The binder covers a face of a bacterial HicA family toxin, from a type II toxin-antitoxin system, where a positively charged helix lies beside strands and loops bearing exposed aromatic side chains. The binder is a helical miniprotein of 68 residues. Every structure and outcome described here is a computational prediction, and none comes from an experiment.

Target sequence: MATLKIRDINKALLKKGFFSQESDHTFFYLFVNGQKTSIWTKYSHGEKEIGNPLIAQMASQTKLEKDQFMDLIRCPLSKEKYIDILKNNGHIK

Starting binder sequence: DDEKVDKFEEILKERANEELYERAKKYRDNPLLRFFVSQFLAKQDDMEDDDDLIKETAEIIFEILDNQ

Modelled complex:
């Protein structure tokens, strides 16, 4: 069973090129070279940790397999490698 | 909103570097800066122990503003 702390998600996404926006949810939008991409994710307010269902949802939104998303949050997947994955899969230019 | 921009400039001066502080002052009257500062401060607690994250997040803001 995997869980991720919201604080760790926030720190990792900010390090990997996402910019956060607070509204009815916390949204993260990926920017590359100052330009907003089509890549985003979100989570509901009030959570301190998320489990497998929400992890899978956020992985899908960031265009990653679950294990790649875990690596993004827990740091072995670097910003540069993440952007390469997105380019290779055709999700960004 | 002036209070939030003042706070942002103070954070950059104390925890980032003089170059980022001066860039914040350059953009002070830009309405997009005020929006991005509001969002930056909403995540301030998550950056409390990581000065490099403060710098990186501020750099994203200024990259966005430079491309306007």
């Amino acid at each position: 069973m995997a869980t991720l702390k919201i604080r760790d998600i926030n720190k990792a996404l900010l390090k990997k090129g996402f910019f956060s926006q607070e509204s009815d949810h916390t949204f993260f939008y990926l920017f590359v070279n100052g330009q907003k991409t089509s890549i985003w994710t979100k989570y509901s307010h009030g959570e301190k940790e998320i489990g497998n269902p929400l992890i899978a949802q956020m992985a899908s939104q960031t265009k990653l397999e679950k294990d790649q998303f875990m690596d993004l949050i827990r740091c072995p997947l670097s910003k540069e490698k993440y952007i390469d994955i997105l380019k290779n899969n055709g999700h960004i230019k | 909103d002036d209070e939030k921009v003042d706070k942002f400039e103070e954070i950059l001066k104390e925890r980032a570097n003089e170059e980022l502080y001066e860039r914040a002052k350059k953009y002070r009257d830009n309405p997009l800066l005020r929006f991005f500062v509001s969002q930056f401060l909403a995540k301030q607690d998550d950056m409390e122990d990581d000065d490099d994250l403060i710098k990186e997040t501020a750099e994203i803001i200024f990259e966005i503003l430079d491309n306007q």

In the starting model, binder helix 3 runs past target F19, S20, Q21 and E22 toward N10 and L14. Aspartates at its end and in the following loop pair with target R7, K11 and K15. Helix 4 returns across target L14 and F19 to reach F31 and the N33–G34 loop. Edits always refer to the binder, and each mutant is built on and compared with the baseline, the best design up to that point.

With I64V, predicted affinity rises sharply. Near the end of helix 4, valine rests against target F31 and G34 as isoleucine does, but is one carbon smaller. Binder I60 now reaches F31, and binder E63 and N67 gain hydrogen bonds to the G34 backbone, while L53 loses contact with target K11. The smaller side chain probably lets the helix settle closer to the target loop. This mutant becomes the baseline.

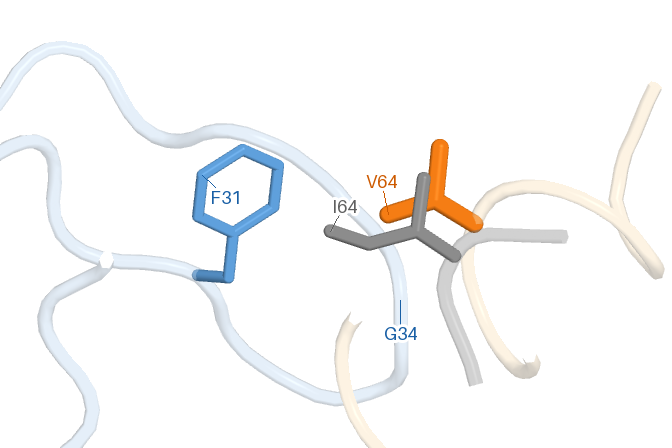
Binder edit I64V beside target F31 and G34, with the old side chain in gray, the new one in orange and target residues in blue. Only one of the repeated predictions is pictured each time, with dashes for its possible hydrogen bonds; some don't hold up in repeat predictions, and the text doesn't count them.

K43Y is predicted to be very harmful. In helix 3, the lysine lies along target N10 and S20 and forms a salt bridge with target E22. With tyrosine, the binder cannot be placed reliably, so the new contacts are unknown. Loss of the positive charge is a likely cause, perhaps compounded by the bulk of the ring.

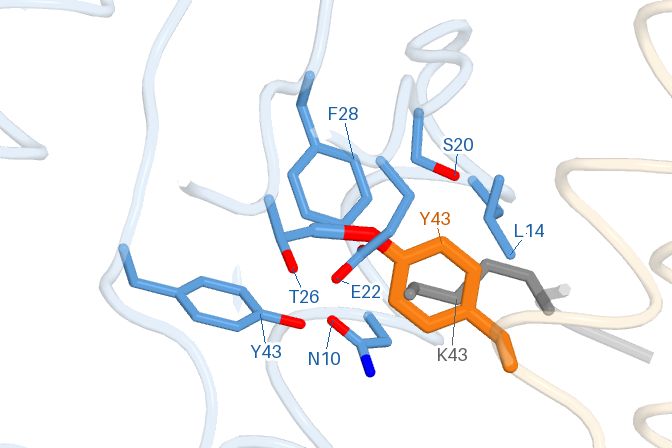
Binder edit K43Y among target N10, L14, S20 and E22.

Q39L causes a steep fall in predicted affinity. One turn earlier in helix 3, the glutamine contacts target F19 and Q21 and hydrogen bonds to the backbone of target E22. The mutant yields no trustworthy model of the complex. A leucine side chain cannot hydrogen bond, which suggests that this position needs a polar group to meet the target backbone.

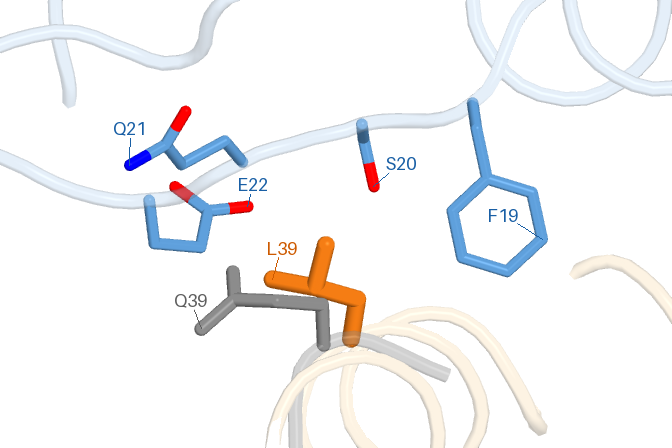
Binder edit Q39L beside target F19, S20, Q21 and E22.

For K43Y/D45R, predicted affinity falls far below the baseline. Binder D45 only grazes target R7, and arginine would bring a like charge near that residue. The binding mode is again uncertain. Since K43Y alone does comparable damage, the effect of D45R cannot be judged.

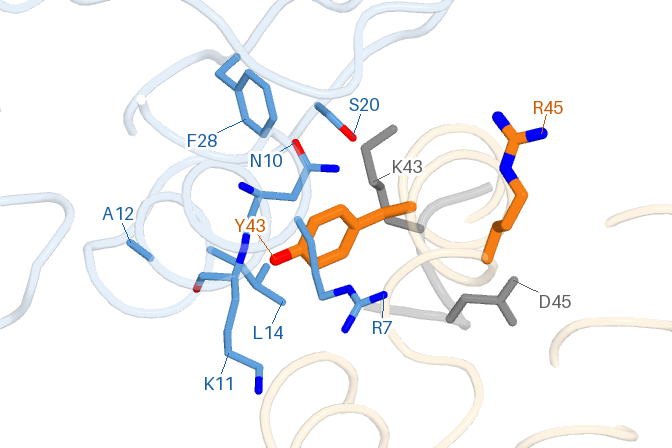
Binder edits K43Y/D45R with target R7, N10, K11, L14 and S20.

L33F/D52E is predicted to be helpful. Neither position 33 in helix 3 nor position 52 in helix 4 touches the target consistently, before or after, so contacts do not explain the gain. Phenylalanine might alter the binder's own packing, and glutamate generally suits a helix better than aspartate, but neither edit is tested alone. Both join I64V in the baseline.

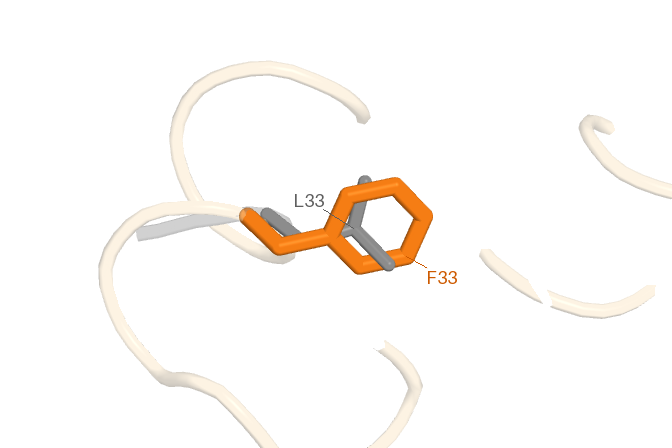
Binder edit L33F, with no target residue near enough to draw.

Predicted affinity drops heavily with K43V/I60N. Valine at 43 loses the salt bridge and only brushes target L14, S20 and E22. In helix 4, I60 contacts target F19 and F31, whereas asparagine keeps only F19. Binder F36 also leaves F31, T57 leaves F19 and D50 loses its salt bridge to target K15. New contacts from binder D45 and D46 to target R7 apparently do not compensate. This mutant alone cannot apportion the loss between its edits.

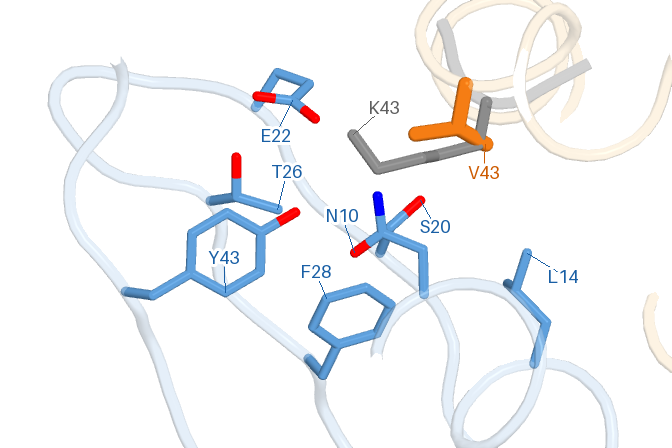
Binder edit K43V among target N10, L14, S20 and E22.

I54L leaves predicted affinity essentially unchanged. This helix 4 position has no lasting contact with the target as either residue, and the exchange preserves size and hydrophobicity. The baseline keeps isoleucine.

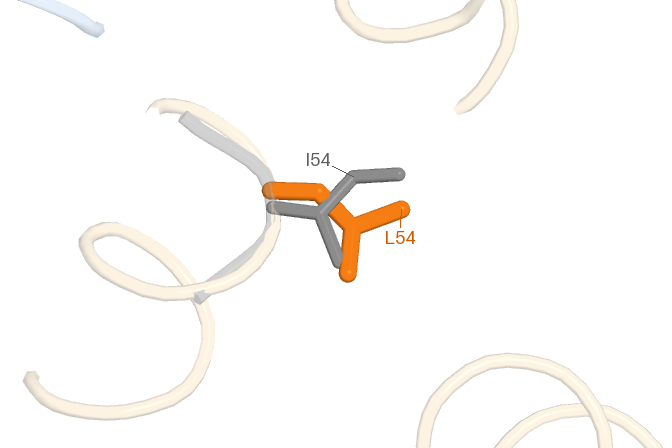
Binder edit I54L, with no target residue close enough to show.

E22Q is predicted to be harmless. The binder's own E22 is in helix 2, and neither it nor the glutamine engages the target steadily. Its charge appears to matter little, and the edit is not retained.

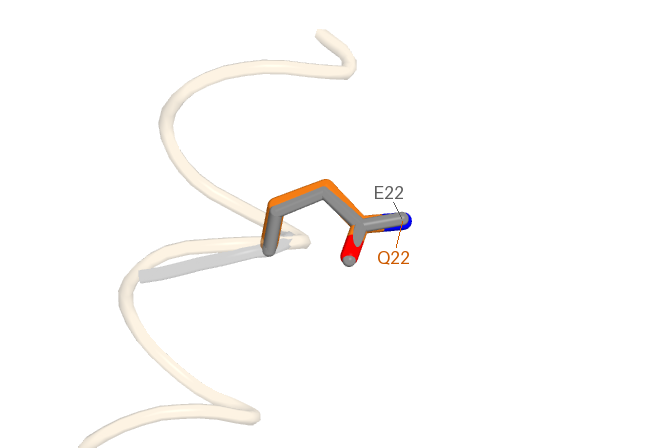
Binder edit E22Q, drawn without target residues because none is nearby.

With I60N alone, predicted affinity falls. Asparagine again holds target F19 but not F31, and the contacts of binder F36 with F31, T57 with F19 and D50 with K15 again disappear. Binder Q39 gains contact with target S20, and D49 and D50 form salt bridges with target R7 and K11, respectively. A polar amide is probably a poor partner for the aromatic rings, and the surrounding packing seems to loosen with it.

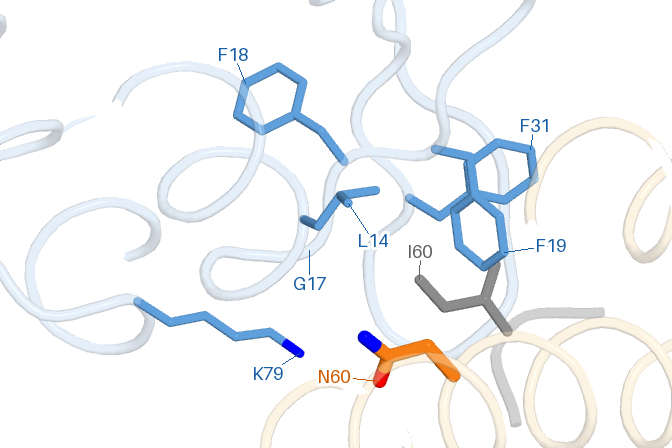
Binder edit I60N near target L14, G17, F19 and F31.

K43V by itself is predicted to be severely harmful. Short and uncharged, valine makes only glancing contact with target L14, S20 and E22, in place of lysine's packing and salt bridge. Binder N67 also loses its hydrogen bond to target G34. This edit is enough to account for a large loss in K43V/I60N. Because both a large and a small neutral residue fare badly here, lysine's charge and flexible reach are the likely requirements.

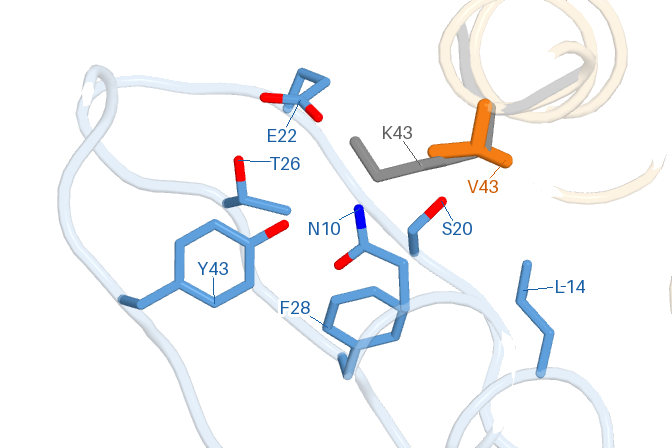
Binder edit K43V with target N10, S20, E22 and neighboring residues.

K43V/T57V also lowers predicted affinity greatly. Valine at 43 now rests on target L14, still without a salt bridge, while valine at 57 in helix 4 keeps threonine's contact with target F19. Binder D46 gains a salt bridge to target R7, but F36 parts from target F31, I60 from F19 and N67 from G34. The known cost of K43V obscures any effect of T57V.

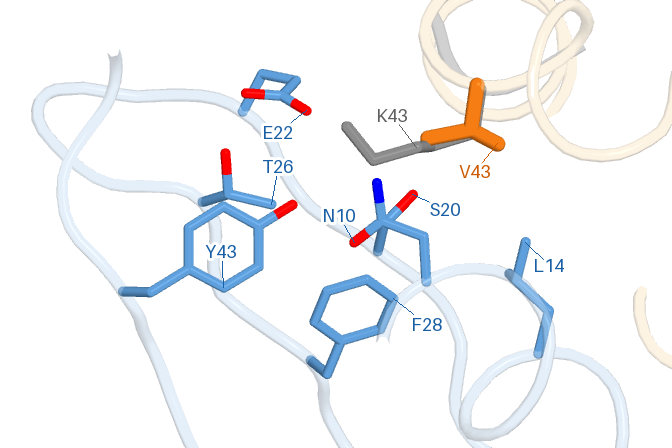
Binder edit K43V near target L14, S20, E22 and F28.

For K43V/D45P, predicted affinity falls, though less than for K43V alone. Valine again trades lysine's contacts for target L14, and position 45 has no stable target contact as aspartate or proline. Binder E48 forms salt bridges with target R7 and K11, while D49 releases K11. Proline near the end of helix 3 may reshape the acidic segment that follows and recover part of the loss. The baseline stands.

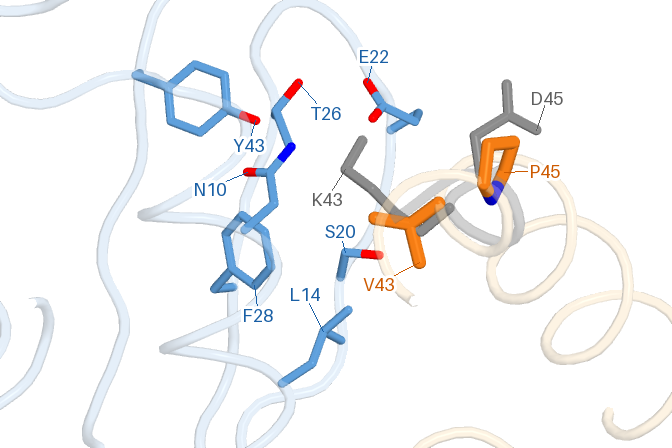
Binder edit K43V from the K43V/D45P mutant, with target N10, L14, S20 and E22.

R28Y is predicted to be strongly harmful. Neither arginine nor tyrosine at this helix 2 position holds a contact with the target, yet binder F36 separates from target F31 and E63 loses its hydrogen bond to target G34. Arginine may help position the binding helices from within the binder, but the contacts do not establish why the loss is so large.

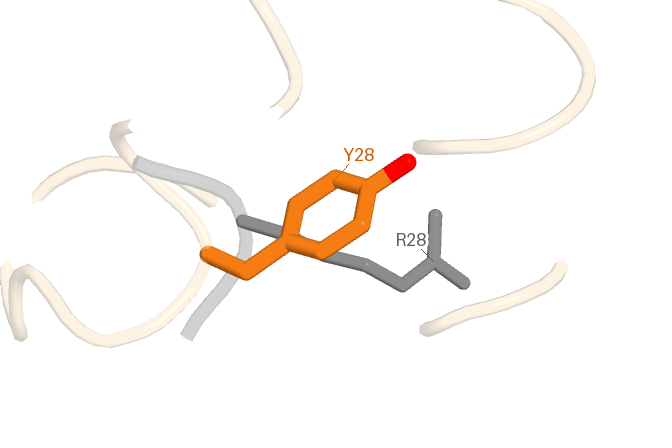
Binder edit R28Y, with no target residue within drawing distance.

A42K makes little difference to predicted affinity. Alanine in helix 3 scarcely reaches target E22, whereas lysine lies against it without forming a salt bridge. With binder K43 already paired to that glutamate, another positive charge may have little to add. Alanine stays.

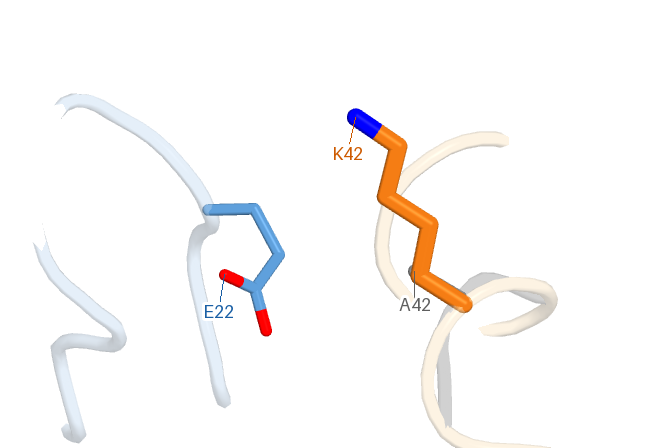
Binder edit A42K beside target E22.

Predicted affinity falls markedly with F36W. In helix 3, tryptophan contacts target F19 and F31 just as phenylalanine does. However, binder V64 leaves target G34, and N67 loses its hydrogen bonds to the backbone of target N33 and G34. The larger ring plausibly props the end of helix 4 away from the loop, much the reverse of what I64V seems to do.

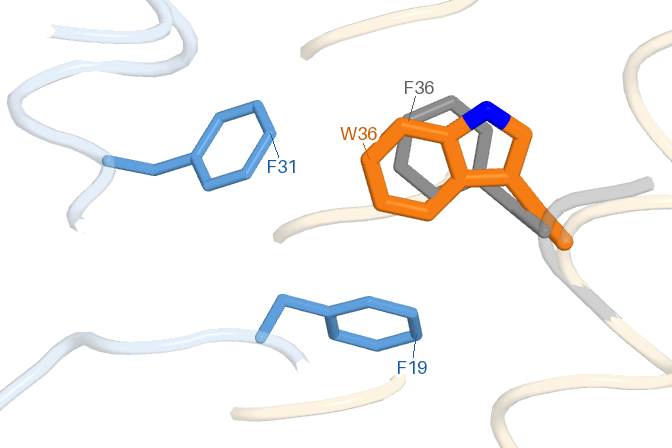
Binder edit F36W against target F19 and F31.

A42K/D51P is predicted to be harmless. Lysine again lies against target E22, and position 51 makes no regular target contact with either side chain. Proline is often tolerated at the start of a helix, as it appears to be here in helix 4. Neither edit is carried forward.

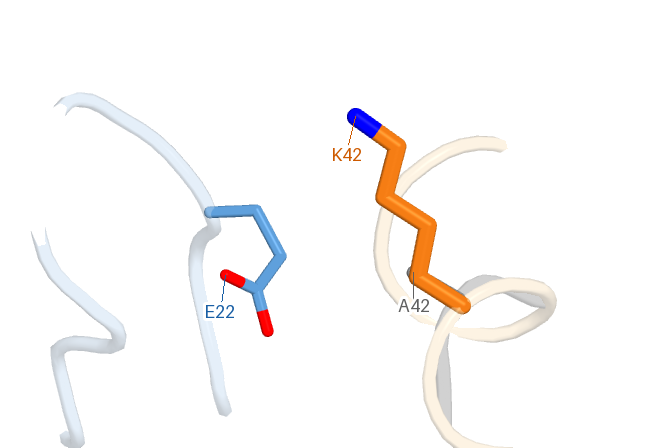
Binder edit A42K from the A42K/D51P mutant, beside target E22.

With T57V alone, predicted affinity holds about level. Replacing the hydroxyl with a methyl group keeps the contact with target F19 and adds one with L14, and the backbone of binder D45 hydrogen bonds to target R7. These additions bring no clear benefit, so threonine remains. The result also points to K43V as the main source of harm in K43V/T57V.

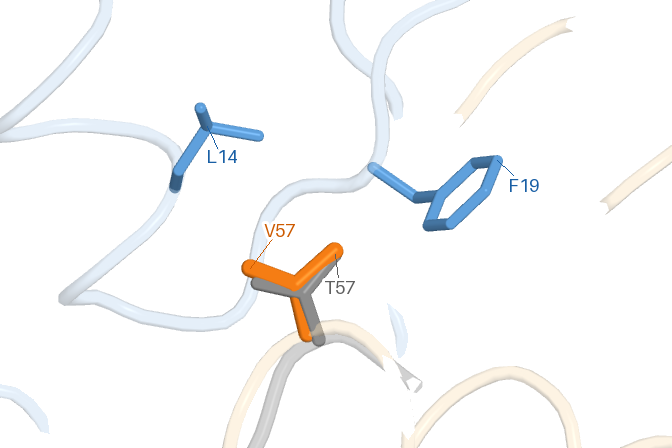
Binder edit T57V beside target L14 and F19.

The best design overall carries L33F/D52E/I64V. Its predicted affinity is far higher than that of the starting binder, and its interface is modelled with confidence.

Final binder sequence: DDEKVDKFEEILKERANEELYERAKKYRDNPLFRFFVSQFLAKQDDMEDDDELIKETAEIIFEVLDNQ

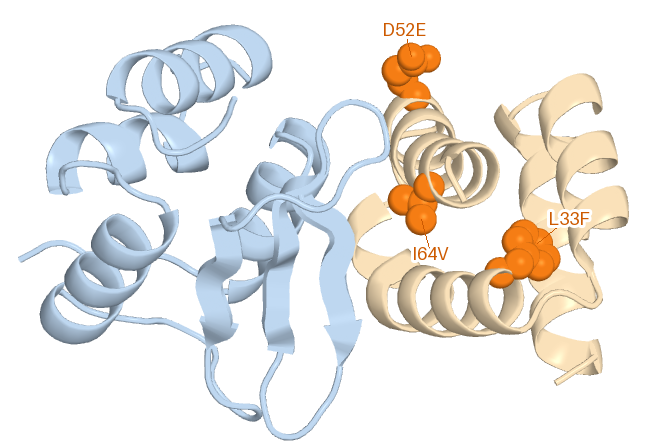
The whole final complex, with the target in pale blue, the binder in pale orange and side chains that differ from the start as orange spheres.

The predictions favor a binder that covers target F19 and F31 with closely fitted hydrophobic side chains: phenylalanine at 36, isoleucine at 60 and the compact valine at 64, with threonine or valine at 57. This fit appears to let binder E63 and N67 hydrogen bond to the backbone of the target's N33–G34 loop. Around target E22, they favor glutamine at 39 for the backbone hydrogen bond and lysine at 43 for the salt bridge. Binder F35, D46, M47, D49, D50, L53 and I61 complete the modelled interface, with D49 and D50 facing target K11 and K15, but none of these is tested by an edit.

The changes predicted to weaken binding are extra bulk at 36, a polar residue at 60, leucine at 39 and a neutral residue at 43. Added contacts at 42 and 57 bring no clear gain. Positions away from the interface also deserve care, since the predictions favor keeping binder R28 and taking F33 and E52 together, although none of them steadily touches the target.